A binder at this site has to satisfy two kinds of chemistry side by side: leucines and aromatic rings that are best buried, and charged side chains and exposed backbone that need water or polar partners. The target is the bacterial UPF0102 protein DEW46_10435, and the site spans a helix, the loop after it and neighbouring strands. The binder is a nanobody, numbered sequentially rather than by an antibody scheme.

Target sequence: MLRLTSNELLHRQPSQASRDAIGRYGERAAARYLKRHGFRIVYRNFRVPAGELDLVAREGEELVFVEVKTRRRGHLRGRPMDAVDQAKQRKIVRAALAYLRLLGHPEIRFRFDVVEVWMSEEGRYPKCHLIREAFTMPADWRY

Starting nanobody: DVQLQASGGGSVQAGGSLRLSCVASQNIFGFLGMGWYRQVPGSQRERVALIYIGDTEYAGSVEGRFTISRDNAKNSIYLQMNNLKPEDSAVYYCRAARGEVYWGQGTQVTVSS

Predicted starting complex, target first:
């Protein structure tokens, strides 16, 4: 039985174009999921030098900053996706604060959610799972 | 670059009304937030009214008297100002944001007692 080398594993990784397409598909699936569950999408792919926001949505009176994580089918059943790491959380928070400043500093409640998108095999419908308030703004940061 | 053109200022007696207009040089559908600010000499600009997706906010001093609105077909936002008071006298500026913040030229509102 032959073990794949590191170089062979790298050659089997999806191309950058394929990863971008998977990401865009995941974001579209998350947006459809959120709309079906009473969210209204108000912005997509907000980018500033400090970070980026995948989806910005409203749920009732709250503004919801949504990170989309996409996982290919074939990961072990029953294992959760990895949490958003702290460095990524800080970038998302910085981008959210920039978004709020551009709005004019509204007096609106906001939170940070994650949508996990599980790509189905053979192009079937993906499954989505919402994690409400997946992380919070660091206590030493101010809005 | 986005240009904002504010107009509709003027002089009015206390208790009167004015309607301010702000026309953008580009489609306003994609703007994140739009609003009206005012400034008297020697003070900072203060937020008067803010409109963003599905919501509006007002300064306490104008709540119930002023109404902000938008008309996407005319690439415009408006400020309807009713029951004007002398303390509403100021230069009024429109603001819009999309990636960057844009300001219109001021339009003077003067309310005499």
């Amino acid at each position: 039985m032959l073990r794949l080398t590191s170089n062979e594993l790298l050659h089997r990784q999806p191309s950058q174009a394929s990863r971008d397409a998977i990401g865009r598909y995941g974001e579209r699936a998350a947006a459809r999921y959120l709309k079906r569950h009473g969210f209204r999408i108000v912005y997509r792919n907000f980018r500033v030098p400090a970070g980026e926001l995948d989806l910005v949505a409203r749920e009732g009176e709250e503004l919801v900053f949504v990170e989309v994580k996409t996982r290919r089918r074939g990961h072990l059943r029953g294992r959760p996706m990895d949490a958003v790491d702290q460095a990524k959380q800080r970038k998302i928070v910085r981008a959210a604060l920039a978004y709020l400043r551009l709005l004019g500093h509204p007096e609106i409640r906001f939170r940070f959610d994650v949508v996990e998108v599980w790509m189905s095999e053979e192009g079937r419908y993906p499954k989505c799972h919402l994690i409400r308030e997946a992380f919070t703004m660091p206590a030493d940061w101010r809005y | 670059d986005v240009q904002l053109q504010a107009s509709g200022g003027g002089s009015v007696q206390a208790g009167g009304s004015l309607r301010l207009s702000c026309v953008a040089s580009q489609n306003i559908f994609g703007f994140l937030g739009m609003g009206w600010y005012r400034q008297v000499p020697g003070s900072q600009r203060e937020r008067v009214a803010l409109i963003y997706i599905g919501d509006t906010e007002y300064a306490g001093s104008v709540e119930g008297r002023f109404t902000i609105s938008r008309d996407n077909a005319k690439n415009s936002i408006y400020l309807q100002m009713n029951n004007l008071k002398p303390e509403d006298s100021a230069v009024y500026y429109c603001r819009a944001a999309r990636g960057e913040v844009y300001w219109g030229q001021g339009t003077q509102v003067t309310v005499s007692s």

All structures here are computed, as is every verdict on whether a swap strengthens, weakens or maintains binding; nothing is measured. Each round alters the current lead, initially the starting nanobody, and is compared with it. Swaps always refer to binder residues.

## Round 1: L50Q

Leu50, in the binder's CDR2, rests against target Gly104 and Pro106. With L50Q, predicted affinity decreases sharply, and no reliable complex emerges. A polar amide is probably a poor cover for this patch of backbone and proline ring.

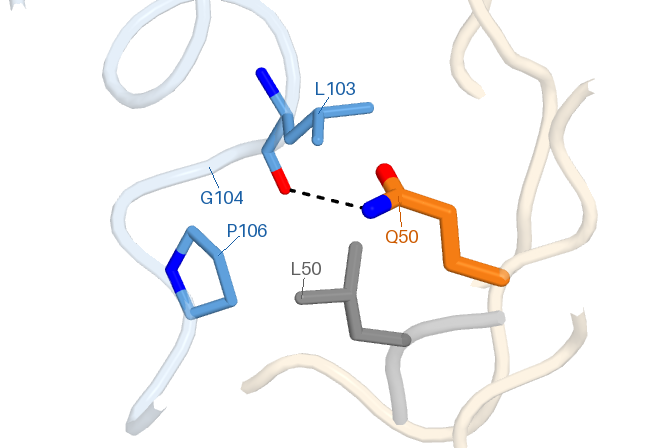
L50Q beside target Leu103, Gly104 and Pro106, with the old side chain gray, the new one orange and target residues blue. In every panel, a dashed line is a polar contact in that particular model; the text goes by what most predictions agree on, which may be fewer bonds.

## Round 2: L32Y, G33T, A97G

In CDR1, Leu32 contacts target Tyr43, Phe46, Tyr99 and Leu102, while Gly33 grazes Leu102 and Leu103; CDR3's Ala97 meets Leu102. Swapping all three sends computed binding far down. The binder has no dependable placement, perhaps through crowding in CDR1, though no single swap can be blamed.

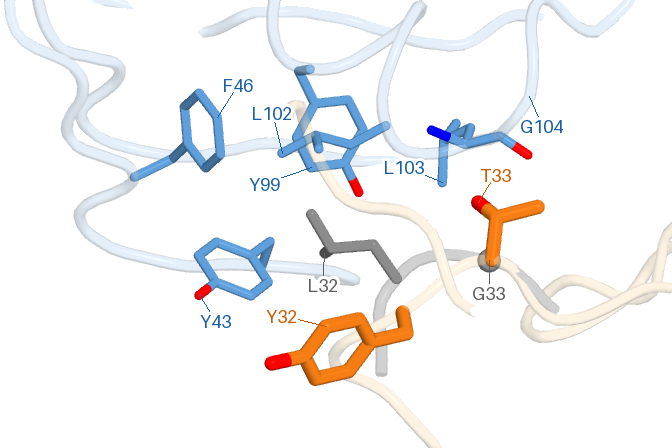
L32Y and G33T, overlaid on the earlier pose, near target Tyr43, Phe46, Tyr99 and Leu102.

## Round 3: I53N

CDR2's Ile53 lies against target Val42. Predicted affinity increases with I53N, which becomes the current lead. Asn53 keeps that contact, hydrogen-bonds to target Tyr99 and makes a backbone hydrogen bond with Arg40, which also gains a salt bridge to binder Asp55. A compact polar residue seems to suit this partly polar spot.

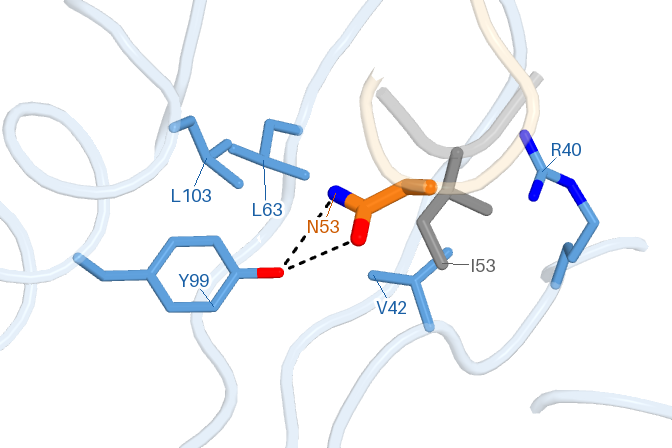
I53N with target Arg40, Val42 and Tyr99.

## Round 4: L50V

L50V shortens the leucine covering target Gly104 and Pro106. Computed binding drops steeply, leaving no credible pose. Valine is also nonpolar, so leucine's reach and shape probably matter too.

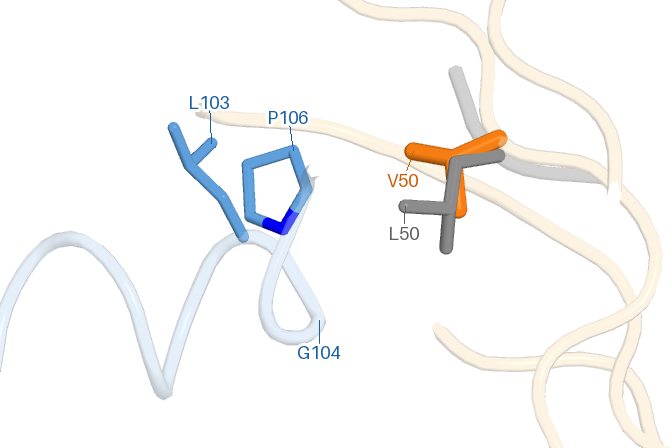
L50V beside target Gly104 and Pro106.

## Round 5: G33Y, Y52L, D55W

Gly33 skims target Leu102 and Leu103, CDR2's Tyr52 contacts Leu103 and Pro106, and Asp55 pairs with Arg40 and Arg58. Together these swaps greatly decrease predicted affinity. No trustworthy complex remains to show whether added bulk, the lost ring or the lost charge is responsible.

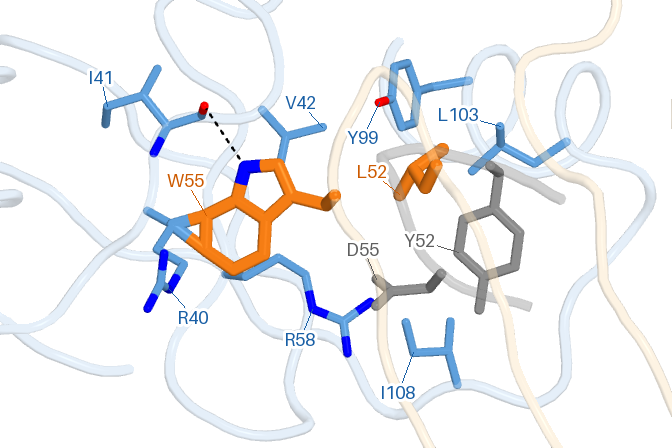
Y52L and D55W near target Arg40, Arg58 and Leu103.

## Round 6: N53T, A97G, V101I

Asn53 engages target Arg40, Val42 and Tyr99; in CDR3, Ala97 contacts Leu102 and Val101 brushes it. Computed binding holds roughly steady, and the current lead stays. Thr53 keeps only Val42, Gly97 recedes from Leu102, and binder Arg95 loses its hydrogen bond there. In possible compensation, Ile101 meets target Arg101 and Leu102, and binder Glu57 no longer sits close to the like-charged Glu107.

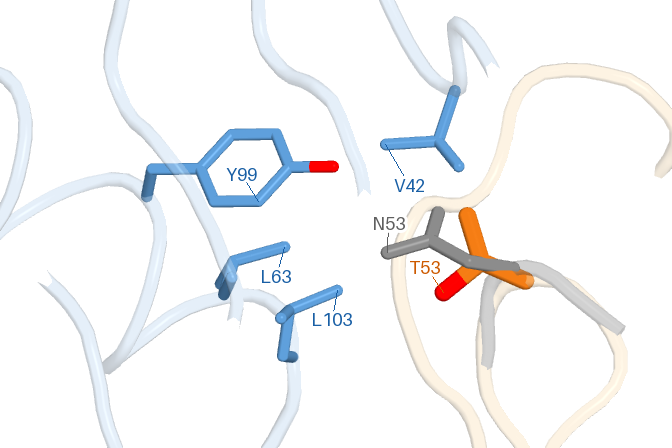
N53T with target Val42 and Tyr99.

## Round 7: N53W

N53W puts a large ring in place of the amide-bearing residue that engages target Arg40, Val42 and Tyr99. Predicted affinity decreases heavily. Trp53 touches Val42, Tyr99 and Leu103 but makes neither hydrogen bond. Since threonine also lacked those bonds, excess bulk is a likely contributor.

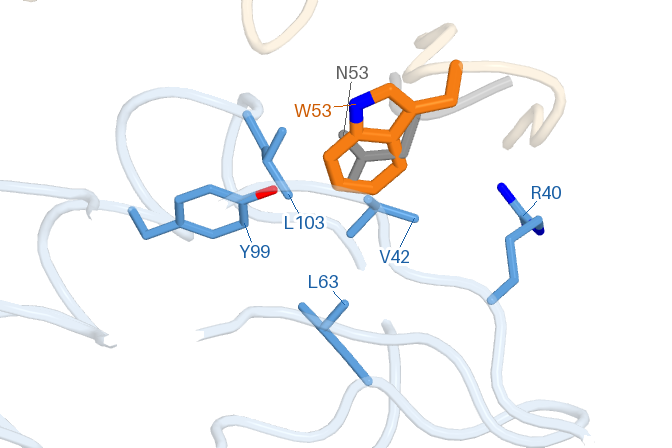
N53W among target Arg40, Val42, Tyr99 and Leu103.

## Round 8: D55K

D55K reverses the charge that pairs with target Arg40 and Arg58. Computed binding goes down. Lys55 finds a salt bridge with target Glu61 and contacts Arg58 and Ile108, but placing a positive charge beside Arg58, with both original bridges gone, probably costs more.

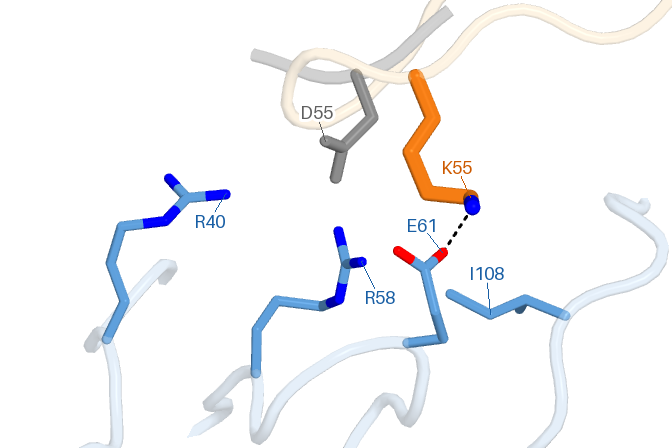
D55K with target Arg40, Arg58, Glu61 and Ile108.

## Round 9: G33S, L50S

Serine replaces both Gly33, at the edge of target Leu102 and Leu103, and Leu50, over Gly104 and Pro106. The result is a large decrease in predicted affinity, with no convincing pose. Losing Leu50 could suffice, judging from earlier rounds, so the effect of Ser33 is unknown.

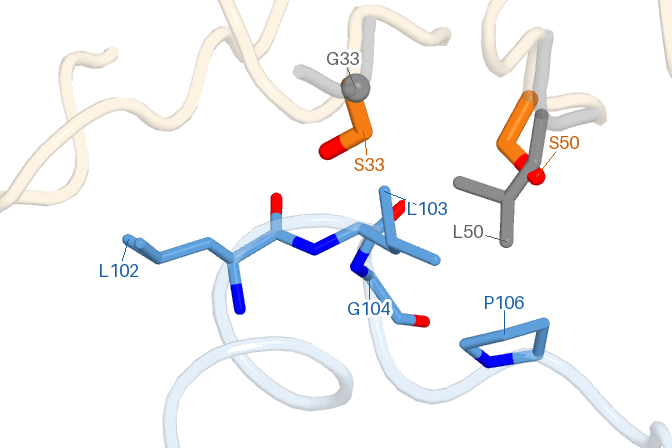
L50S and G33S, overlaid on the earlier pose, near target Leu102, Leu103, Gly104 and Pro106.

## Round 10: Y52W

Y52W enlarges the ring lying on target Leu103 and Pro106. Computed binding falls. Trp52 keeps both partners, and binder Asn53 even adds a hydrogen bond to the backbone of Val42, so the contacts do not explain the decline.

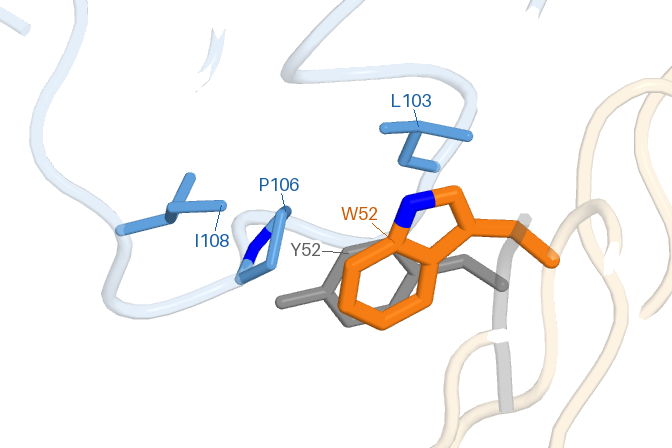
Y52W against target Leu103 and Pro106.

## Round 11: G33A, Y52F, N53I

Gly33 lightly touches target Leu102 and Leu103, Tyr52 covers Leu103 and Pro106, and Asn53 engages Arg40, Val42 and Tyr99. Predicted affinity decreases markedly on swapping all three. Ala33 now presses on Leu103 and Phe52 keeps the ring's contacts, but Ile53 forfeits the hydrogen bonds, and Asp55 loses Arg40. Undoing round 3 plausibly explains part of the loss.

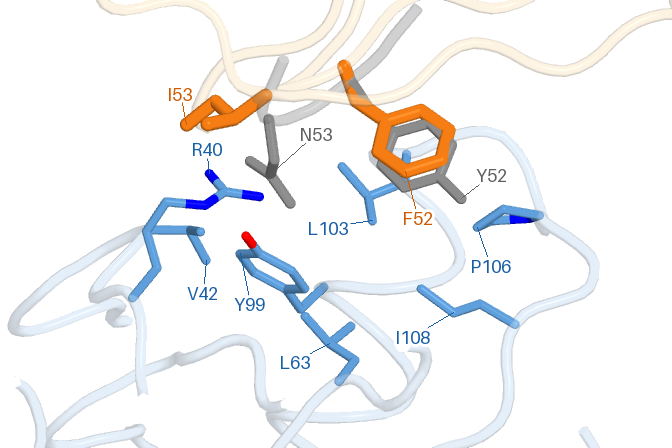
N53I and Y52F with target Arg40, Val42, Tyr99, Leu103 and Pro106.

## Round 12: G99K, E100G

Gly99 and Glu100, in the binder's CDR3, only graze target Leu102. Computed binding is essentially unchanged by this pair, which is not kept. Lys99 and Gly100 remain just as peripheral, which may be why the shift in charge matters little.

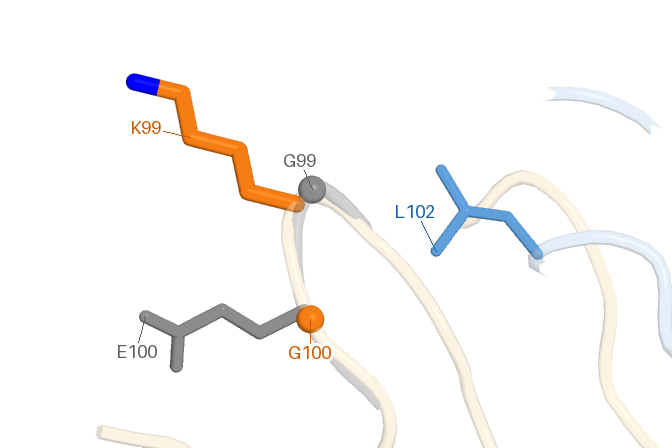
G99K and E100G near target Leu102.

## Round 13: Y52P, D55E, G99T

Tyr52 sits on target Leu103 and Pro106, Asp55 bridges Arg40 and Arg58, and Gly99 brushes Leu102. Here computed binding goes down a long way. Pro52 loses Pro106, Glu55 touches Arg58 but bridges only Arg40, and Thr99 stays marginal. Proline may also distort CDR2, although the swaps cannot be separated.

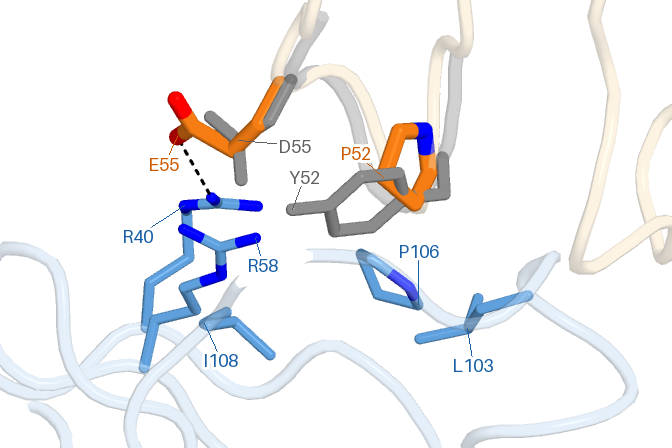
Y52P and D55E with target Arg40, Arg58, Leu103 and Pro106.

## Round 14: Y52M

Y52M offers target Leu103 and Pro106 a flexible chain instead of tyrosine's ring. Predicted affinity decreases. Met52 reaches both residues, so the contacts give no clear cause; with tryptophan also poorer, a flat ring of moderate size may fit best.

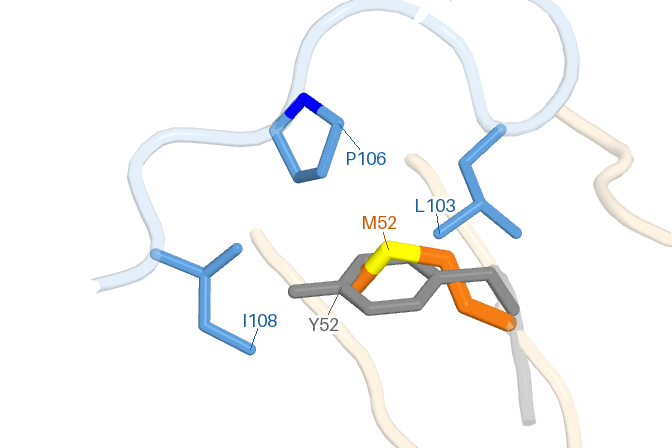
Y52M against target Leu103 and Pro106.

## Round 15: L32W, G33E

Leu32 nestles among target Tyr43, Phe46, Tyr99 and Leu102, and Gly33 skirts Leu102 and Leu103. Computed binding plunges with these swaps, and the binder cannot be placed reliably. Tryptophan may overfill the aromatic cluster, or glutamate may bury a charge against leucines.

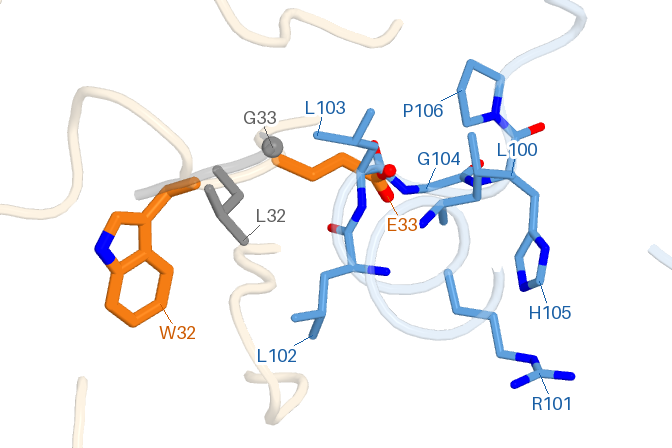
L32W and G33E, overlaid on the earlier pose, near target Leu102, Leu103 and Gly104.

## Round 16: D55S, G99M

Asp55 forms salt bridges with target Arg40 and Arg58, while Gly99 hardly reaches Leu102. Computed binding goes up, and this variant becomes the current lead. Ser55 hydrogen-bonds to Arg58, Met99 lies against target Phe46, and the close approach of binder Glu57 to Glu107 disappears. New nonpolar contact may outweigh the exposed salt bridges, but neither swap is tested alone.

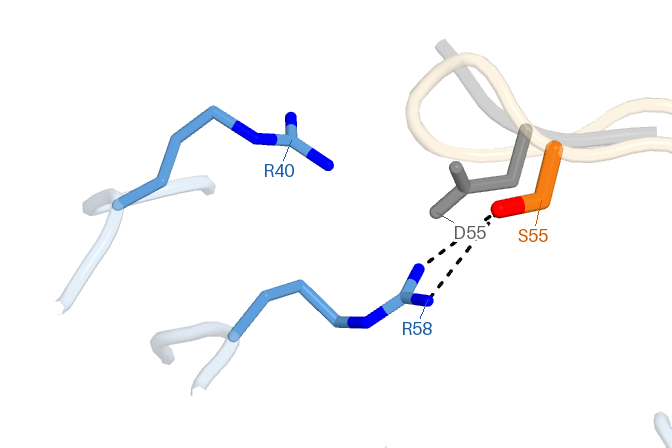
D55S with target Arg40 and Arg58.

## Round 17: F29S, G30N, Y52F

CDR1's Phe29 and Gly30 have no lasting target contact, whereas Tyr52 rests on Leu103 and Pro106. Predicted affinity increases, and all three swaps pass into the current lead. Phe52 additionally reaches target Ile108, while Ser29 and Asn30 still make no consistent contact. The gain could come from ring packing or indirectly from CDR1.

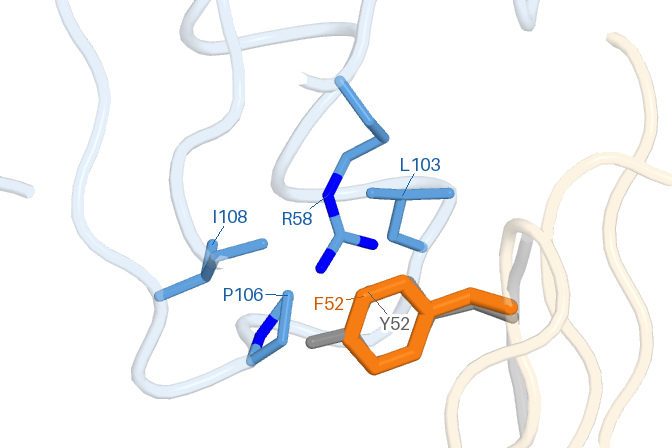
Y52F with target Leu103, Pro106 and Ile108.

## Round 18: F52Y

F52Y restores the hydroxyl to the ring contacting target Leu103, Pro106 and Ile108. Computed binding stays about level, so Phe52 is retained. Tyr52 touches the same residues, Ile108 included. The previous gain therefore probably comes from F29S, G30N or both, perhaps through loop shape, though direct contacts do not account for it.

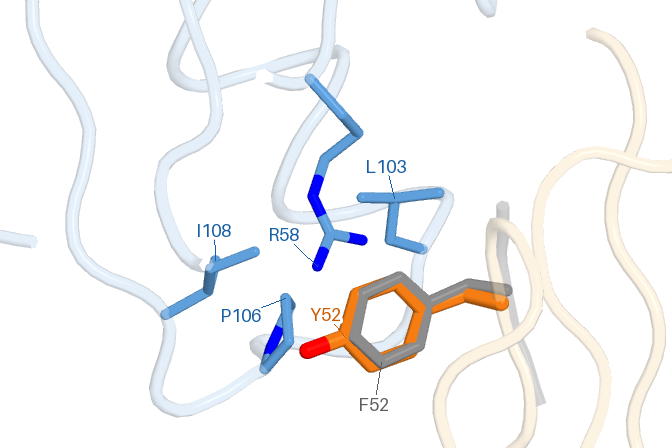
F52Y with target Leu103, Pro106 and Ile108.

## What the target asks of a binder

The best design is that of round 17, carrying F29S, G30N, Y52F, I53N, D55S and G99M. Its predicted affinity is far above that of the start, and its interface is modelled with confidence.

Final nanobody: DVQLQASGGGSVQAGGSLRLSCVASQNISNFLGMGWYRQVPGSQRERVALIFNGSTEYAGSVEGRFTISRDNAKNSIYLQMNNLKPEDSAVYYCRAARMEVYWGQGTQVTVSS

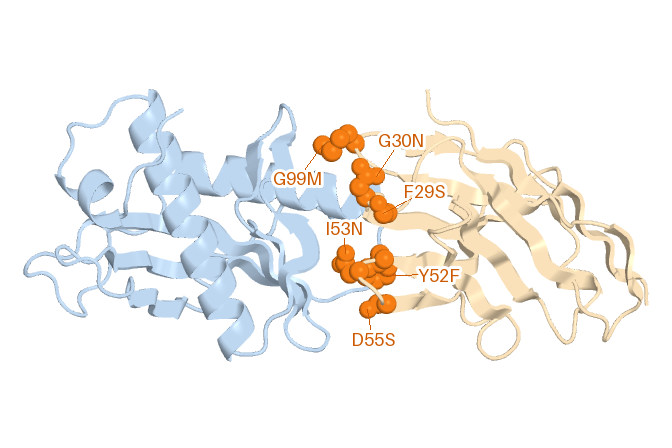
The final complex, target pale blue and binder pale orange, with side chains that differ from the start as orange spheres.

The predictions favor a closely fitted nonpolar centre: binder Leu50 over target Gly104 and Pro106, and phenylalanine or tyrosine at 52 over Leu103, Pro106 and Ile108. They also support keeping Leu32 in the target's aromatic cluster with Gly33 beside it, although these were only changed in combinations. Binder Arg47, Glu57 and Arg95, never swapped, hydrogen-bond to the backbone of the target's helix end and loop.

Around that centre, the predictions favor a compact polar residue at binder position 53, with asparagine best supported, and Ser55 facing target Arg58 together with Met99 on target Phe46. The Ser29 and Asn30 pair appears to help indirectly. They argue against shortening Leu50 or making it polar, against tryptophan or methionine at 52, against great bulk at 53, and against a positive charge at 55.